# Nanobody design against a Bacillota PASTA domain-containing protein

Target, a PASTA domain-containing protein from Bacillota (possibly a single domain of it): MDDIIDGLPETTNGKGVARNFESTGDFEQTIRDFDALNPIDVKEIQTKYGSGKVGKLSDGTTVVARPGSTTGGATLEIRVSNRKVYKIRY

Starting nanobody, numbered sequentially rather than by an antibody scheme: EVQVVESGGGLVQPGGSLRLSCAASGFTFSYYIDVIAWYRQAPGNQHERVAIIQYDGNTKYRDSVKGRFTISRDNAKNTGYLQMNSLKSEDTAVYYCATELTPLTDDYYGKDYWGQGTQVTVSS

Modelled complex:
Amino acid sequence: MDDIIDGLPETTNGKGVARNFESTGDFEQTIRDFDALNPIDVKEIQTKYGSGKVGKLSDGTTVVARPGSTTGGATLEIRVSNRKVYKIRY
Amino acid sequence: EVQVVESGGGLVQPGGSLRLSCAASGFTFSYYIDVIAWYRQAPGNQHERVAIIQYDGNTKYRDSVKGRFTISRDNAKNTGYLQMNSLKSEDTAVYYCATELTPLTDDYYGKDYWGQGTQVTVSS
């Protein structure tokens, strides 16, 4: 987890529940980063932007890869808890 | 259930101004609005992003509106605004507010909510 955000510029000041980071690539890179977390119970989800994936890490963290977002691009969302969320914007 | 409602659209002459508002409501659970964005669509065209603002105030604008439009938000009211100055006929469109909510309850991922749109018409 820390490796996936290591070195990425953060666009948020850490004052909110969700911390946002920028990465390069497209939804293919988003999926590669999702897979690198080794999630289990992976399910396809339908979003207004197309098909995405949701899975769980061994510690209960929820991870989501979706092809679009309100910001316009693909997003990897990592929910450590309901008050500790990381979002990587591609 | 969370609802997003736009207001402030209307008919205005070229060079005029409008202020759009975007209000999110439906407080059956705690949530955090991470992103507020304005999109627009004219008939026969694709949706295009006009502006975005993150919770901490970081903004991005479409090049064609820079210097004329200003996005802002009031986090205490869960409300976003788009101040549109120096309006041109090319700004005529339905304007949509889109929000991305990060639930503060057990939920698997953020959710995007879009309003129904408000018409902006710039015409003599």
């Amino acid at each position: 987890m820390d490796d996936i955000i290591d070195g990425l510029p953060e666009t948020t000041n850490g004052k909110g529940v969700a911390r946002n980071f920028e990465s390069t690539g497209d939804f293919e890179q988003t999926i590669r980063d999702f897979d690198a977390l080794n999630p289990i119970d992976v399910k396809e989800i339908q979003t207004k932007y197309g098909s995405g994936k949701v899975g769980k890490l061994s510690d209960g963290t929820t991870v989501v890869a979706r092809p679009g977002s309100t910001t316009g691009g693909a997003t990897l969302e990592i929910r450590v808890s309901n008050r500790k969320v990381y979002k990587i914007r591609y | 259930e969370v609802q997003v409602v736009e207001s402030g659209g209307g008919l205005v002459q070229p060079g005029g101004s409008l202020r759009l508002s975007c209000a999110a409501s439906g407080f059956t659970f705690s949530y955090y609005i991470d992103v507020i964005a304005w999109y627009r669509q004219a008939p026969g065209n694709q949706h295009e992003r006009v502006a975005i603002i993150q919770y901490d105030g970081n903004t991005k604008y479409r090049d064609s509106v820079k210097g004329r439009f200003t996005i802002s938000r009031d986090n205490a009211k869960n409300t976003g605004y788009l101040q549109m100055n120096s309006l041109k006929s090319e700004d005529t469109a339905v304007y949509y507010c889109a929000t991305e909510l990060t639930p503060l309850t057990d939920d698997y991922y953020g959710k995007d909510y879009w309003g129904q749109g408000t018409q902006v018409t710039v015409s003599s």

All structures and binding effects here were computed, not measured, and may be mistaken.

Mutant 1. Y32V replaced a CDR1 tyrosine that rested against target Val17 and Ala18. The mutation made predicted binding about the same and was not kept. Val32 reached only Val17, suggesting that a smaller hydrophobic side chain was enough here.

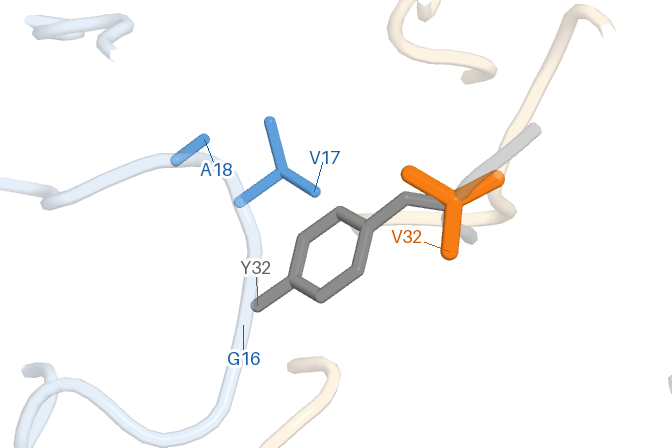
Y32V is shown near target Gly16, Val17 and Ala18, with the old side chain gray, the new one orange and target residues blue. Dashes in these pictures mark polar contacts in a single prediction; the description keeps to bonds found in a majority of the models.

Mutant 2. Q54Y changed a CDR2 glutamine hydrogen-bonded to target Thr11, and E100Q changed a CDR3 glutamate salt-bridged to target Arg66, Lys87 and Arg89. Given both, the mutant was expected to fall far short of the starting design in binding. It could not be placed reliably on the target. Removing the charge opposite that basic cluster was a plausible cause, though the two effects were not separated.

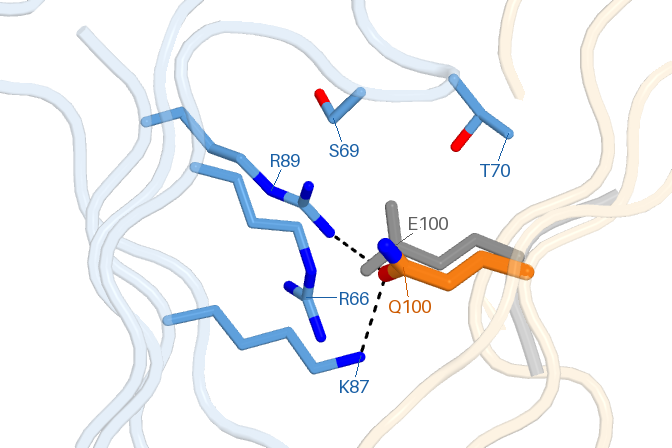
E100Q is shown with target Arg66, Thr70, Lys87 and Arg89.

Mutant 3. E100I changed only the glutamate that paired with target Arg66, Lys87 and Arg89. Modelling indicated that it greatly weakened the interface. No dependable binding arrangement emerged, probably because a branched hydrocarbon offered nothing to balance the clustered positive charges.

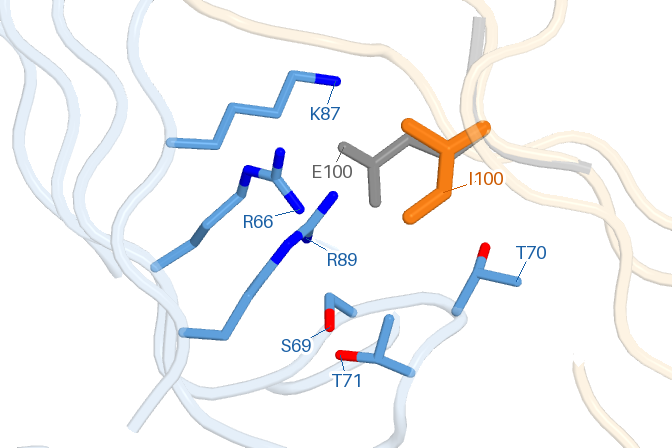
E100I is overlaid on the earlier design's pose, near target Arg66, Lys87 and Arg89.

Mutant 4. P103A replaced a CDR3 proline whose backbone hydrogen-bonded to target Arg79. It made no appreciable difference to predicted binding, and the starting design was retained. Ala103 formed the same bond, while contacts around target Thr70 were reshuffled. The backbone interaction apparently did not need proline's rigid ring.

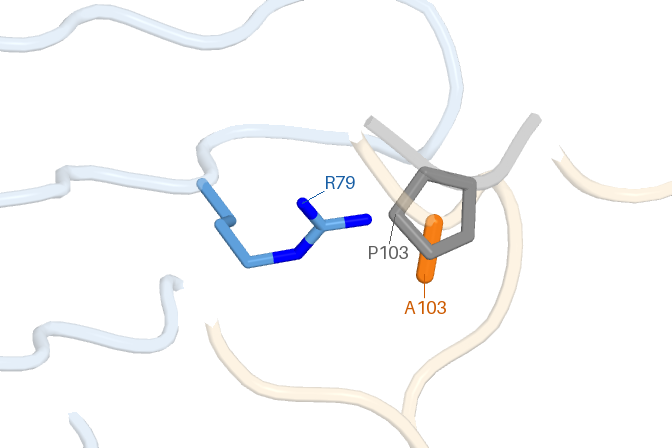
P103A is shown beside target Arg79.

Mutant 5. Q54F put an aromatic ring in place of the CDR2 glutamine bonded to target Thr11. The mutant was expected to surpass the starting design in binding and became the best design so far. Phe54 lay against target Thr11, Thr12 and Asn20, and covering that surface probably outweighed the lost hydrogen bond. Elsewhere, binder Tyr32 and Tyr39 gained bonds to the target backbone, while binder Asp112 lost its bonds to target Thr70.

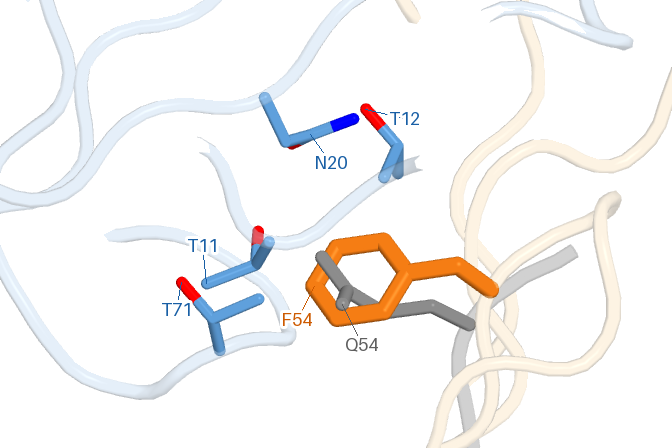
Q54F is shown with target Thr11, Thr12, Asn20 and Thr71.

Mutant 6. D34W replaced the CDR1 aspartate that formed salt bridges with target Lys87 and Arg89. The calculations pointed to a much weaker interface. They gave no trustworthy placement of the nanobody. Tryptophan removed the complementary charge, and its bulk may also have crowded the site.

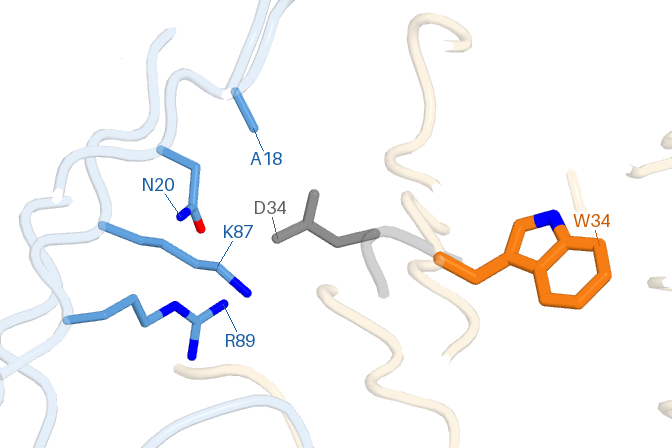
D34W is shown with target Ala18, Asn20, Lys87 and Arg89.

Mutant 7. F29S in CDR1 and K111Q in CDR3 altered residues that had no consistent contact with the target. Together they made predicted binding stronger, and both were carried forward with Q54F. Neither new residue engaged the target steadily, although binder Asp112 regained a bond to the backbone of target Thr70 and binder Tyr55 left target Gly16. The contacts did not clearly explain the gain, and neither mutation could be credited alone.

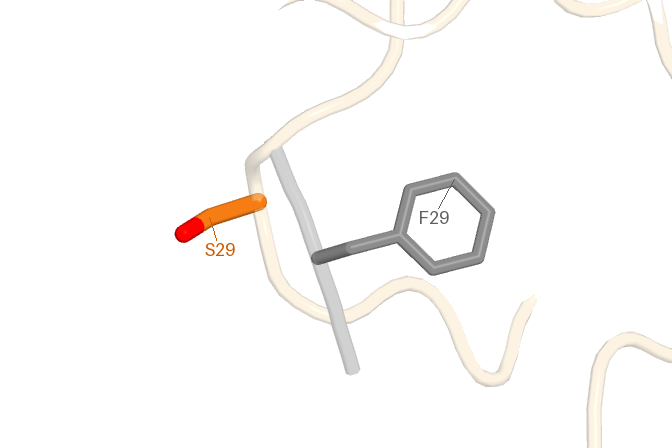
F29S is shown with the old binder overlaid on the new pose and no target residue near enough to draw.

Mutant 8. F54E placed an acid where the CDR2 ring now touched target Thr11, Thr12, Asn20 and Thr71. The mutant was expected to bind less well than the best design so far. Glu54 hydrogen-bonded to Thr11 and kept much of the packing, but both it and binder Ile52 lost touch with Thr71. As with the original glutamine, a flexible polar side chain seemed to suit this patch less than phenylalanine did.

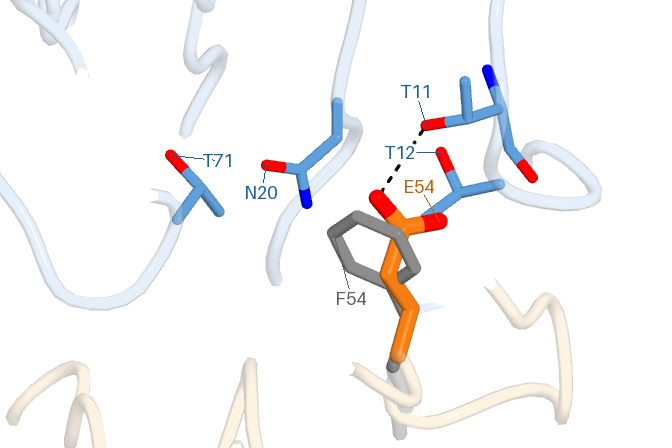
F54E is shown with target Thr11, Thr12, Asn20 and Thr71.

Mutant 9. D107S replaced a CDR3 aspartate that only grazed target Arg79. Modelling indicated a stronger interface, and the mutation joined the best design so far. The backbone of Ser107 hydrogen-bonded to Arg79, while binder Leu104 lost its backbone bond to target Asn82. The aspartate had formed no salt bridge, and a small neutral residue may have let the loop settle better against the arginine.

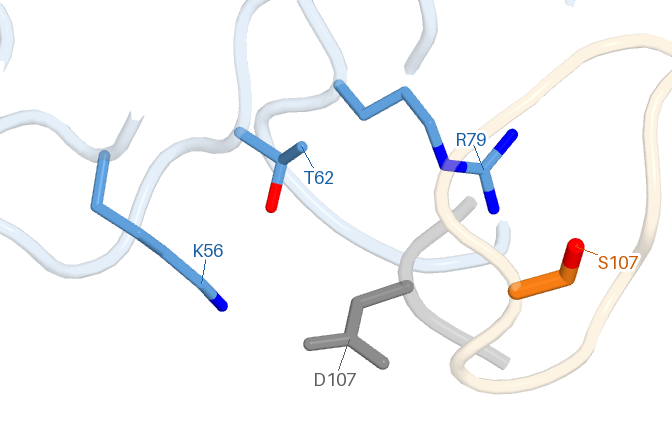
D107S is shown with target Lys56, Thr62 and Arg79.

Mutant 10. K60A shortened the CDR2 lysine that paired with target Glu22. Predicted binding was essentially unchanged, and the lysine was retained. Ala60 made no lasting target contact. The salt bridge evidently added little, perhaps because the attraction barely repaid the cost of drawing its charges away from water.

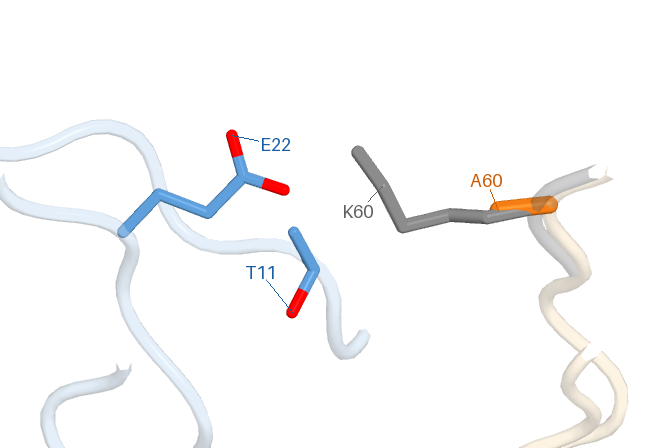
K60A is shown with target Thr11 and Glu22.

Mutant 11. L104T changed a CDR3 leucine that leaned on target Val17 and Arg83. Given this mutation, binding was expected to fall short of the best design so far. Thr104 gave up those contacts and merely brushed target Arg79 and Asn82, while CDR1 packing on target Ala18 also disappeared. Threonine was probably too short and polar to fill the leucine's place.

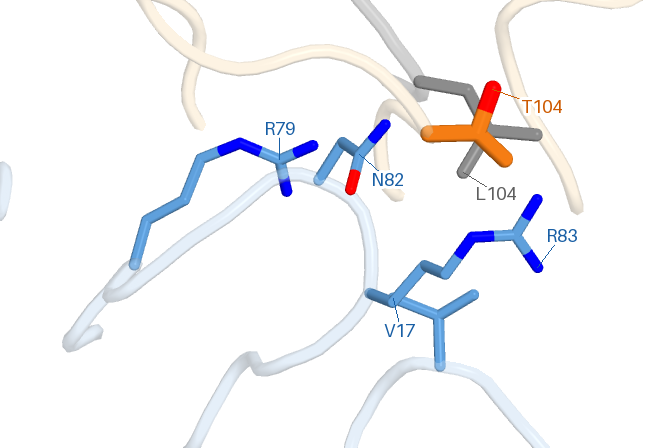
L104T is shown with target Val17, Arg79, Asn82 and Arg83.

Mutant 12. D34M replaced the CDR1 aspartate that bridged to target Lys87 and Arg89, hydrogen-bonded to Asn20 and touched Ala18. The computed interface was far weaker. Met34 kept only packing against Lys87, and nearby binder Tyr32 lost its bond to the backbone of target Val17. Since flexible methionine fared badly just as tryptophan had, the missing carboxylate was the likely common cause.

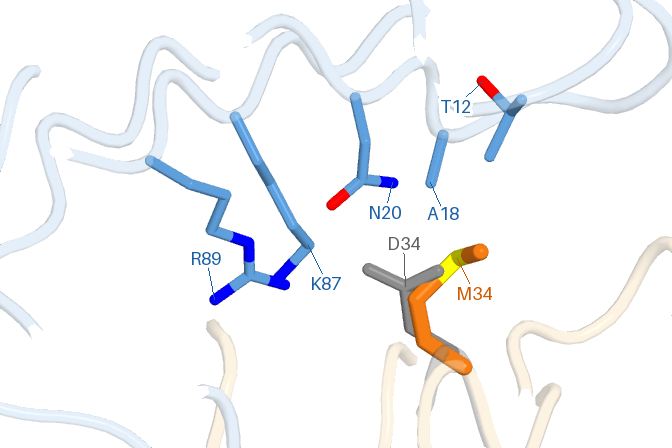
D34M is shown with target Ala18, Asn20, Lys87 and Arg89.

Mutant 13. N58S shortened a CDR2 asparagine that sat against target Thr11. It made predicted binding weaker. Ser58 hydrogen-bonded to the backbone of Thr11, but binder Tyr32 and Asp34 lost packing on target Ala18, and Asp34 also on target Lys87. The new bond may have come at the price of a poorer CDR1 fit.

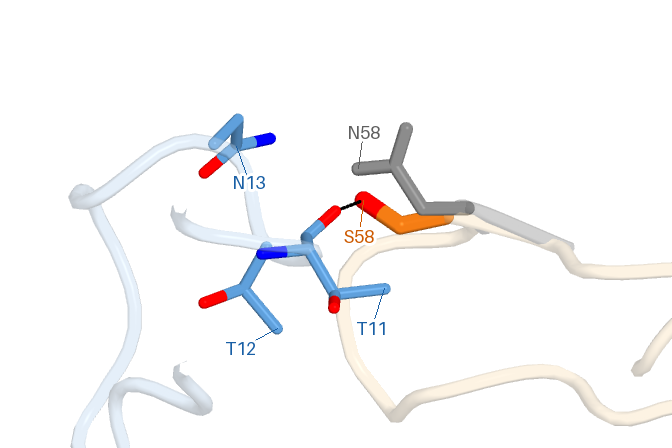
N58S is shown with target Thr11, Thr12 and Asn13.

Mutant 14. T102G and D112E both lay in CDR3. Thr102 had touched target Val85 and hydrogen-bonded to Lys87, while Asp112 had bonded to target Lys48, Tyr49 and Thr70 and formed a salt bridge with Arg66. The mutant was expected to bind far less well than the best design so far. Its position on the target was too uncertain to assign contacts. Glycine may have loosened the loop, or the longer acid may have fitted poorly.

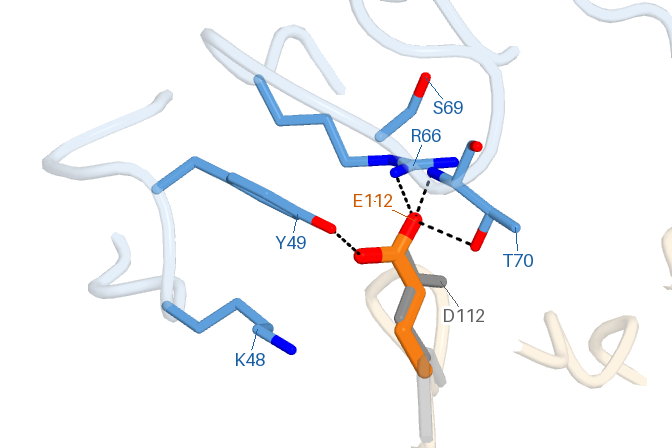
D112E from the double mutant is shown with target Lys48, Tyr49, Arg66 and Thr70.

Mutant 15. D112E alone lengthened the aspartate held among target Lys48, Tyr49, Arg66 and Thr70. Modelling indicated a greatly weakened interface. Glu112 kept the salt bridge and reached target Ser69 but lost Lys48. Binder Ala98 and Glu100 lost contacts with Thr70, and binder Ser107 lost its bond to target Arg79. An extra methylene apparently displaced other parts of CDR3. This could have accounted for the previous result, leaving the effect of T102G unknown.

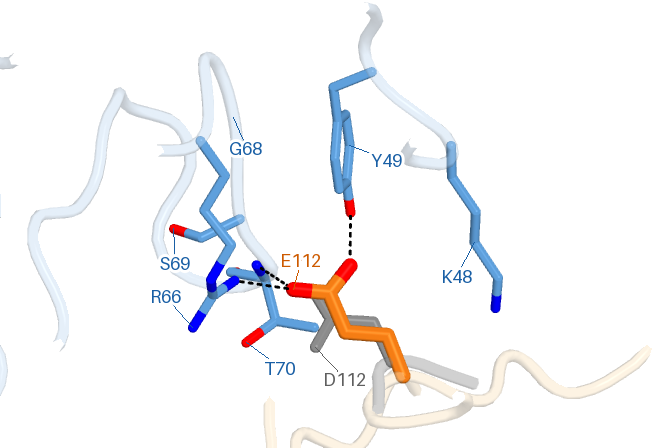
D112E is shown with target Lys48, Tyr49, Arg66, Ser69 and Thr70.

Mutant 16. T105I and G110T changed CDR3 residues whose backbones bonded to target Arg79 and Glu77, respectively. The pair made predicted binding weaker. Ile105 lost its bond and only skimmed target Asn82, whereas Thr110 kept its own and added hydrogen bonds to target Glu77 and Lys87. CDR1 packing on target Ala18 also went. The larger residues may have shifted the loop, but the cost could not be assigned to either.

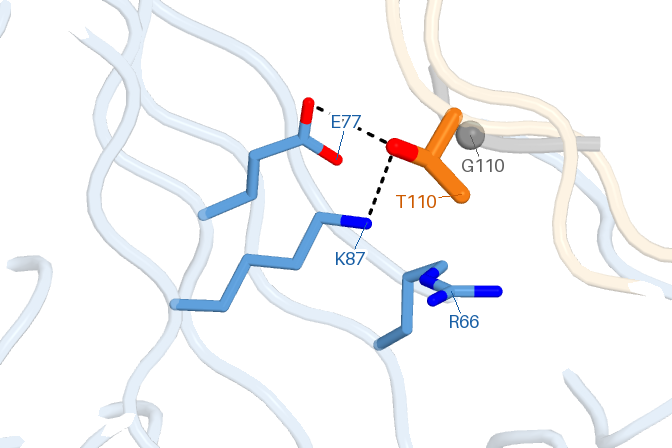
G110T is shown with target Arg66, Glu77 and Lys87.

Mutant 17. Y32R replaced the CDR1 tyrosine that covered target Val17 and Ala18 and by now hydrogen-bonded to the Val17 backbone. The mutant was expected to fall far below the best design so far in binding. Arg32 still touched Val17 but came close to target Arg83, and binder Ser107 and Tyr108 lost target contacts. Because valine had been tolerated in the starting design, charge repulsion was a likelier cause than loss of the ring.

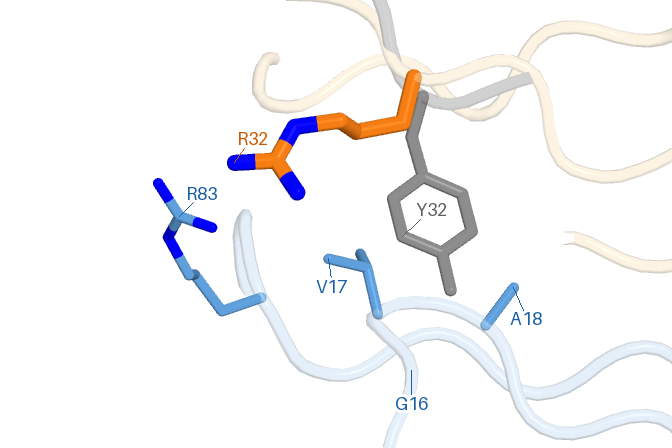
Y32R is shown with target Gly16, Val17, Ala18 and Arg83.

Mutant 18. E100T replaced the CDR3 glutamate that bridged to target Arg66, Lys87 and Arg89, bonded to Thr70 and lay near the like-charged Glu77. The calculations indicated a much weaker interface. No reliable complex was obtained. Any relief of repulsion from target Glu77 was probably small beside the loss of the salt bridges.

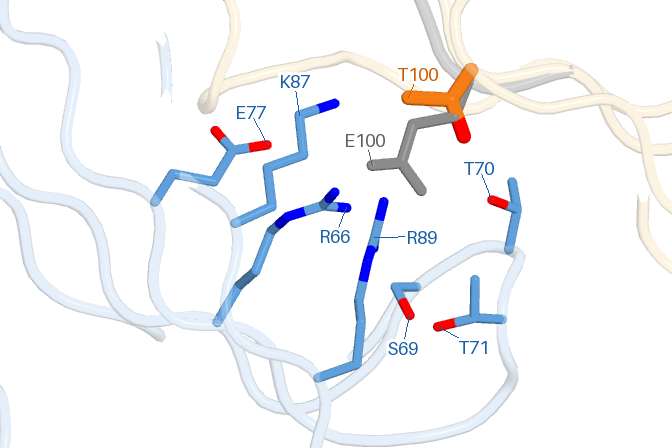
E100T is overlaid on the earlier design's pose, near target Arg66, Thr70, Glu77, Lys87 and Arg89.

The best design overall was mutant 9, which carried F29S, Q54F, D107S and K111Q. It was predicted to bind far better than the starting nanobody, and its interface was modelled with confidence.

Final sequence: EVQVVESGGGLVQPGGSLRLSCAASGFTSSYYIDVIAWYRQAPGNQHERVAIIFYDGNTKYRDSVKGRFTISRDNAKNTGYLQMNSLKSEDTAVYYCATELTPLTDSYYGQDYWGQGTQVTVSS

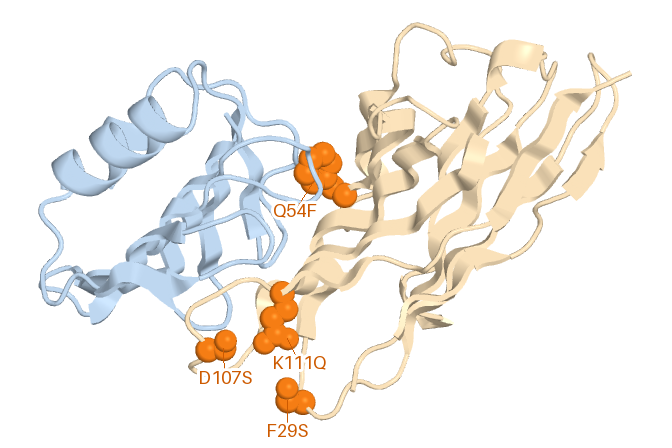
The whole final complex is shown with the target pale blue, the binder pale orange and side chains that differ from the start as orange spheres.

Above all, the predictions favored well-placed acids facing the target's basic strand surface: binder Asp34 against Lys87 and Arg89, Glu100 against Arg66, Lys87 and Arg89, and Asp112 between Arg66, Tyr49 and Thr70. Every mutant that changed one of them fared far worse. Length appeared to matter as well as charge, since even glutamate was a poor substitute at position 112.

Around that core, they favored hydrophobic side chains: binder Phe54 over target Thr11, Thr12 and Asn20, Leu104 against target Val17 and Arg83, and tyrosine at position 32, where valine also served in the starting design. They preferred asparagine to serine at binder position 58, and serine to aspartate at 107, whose backbone then met target Arg79. Binder Ser29 and Gln111 were supported only as a pair, while Lys60 and Pro103 each tolerated alanine.

The predictions argued against neutralizing the core acids, lengthening Asp112, placing a positive charge near target Arg83, or swapping Phe54 or Leu104 for polar residues. They also discouraged judging a mutation by its new hydrogen bonds alone, since mutants that gained them at binder positions 54, 58 and 110 lost packing elsewhere and were expected to bind less well.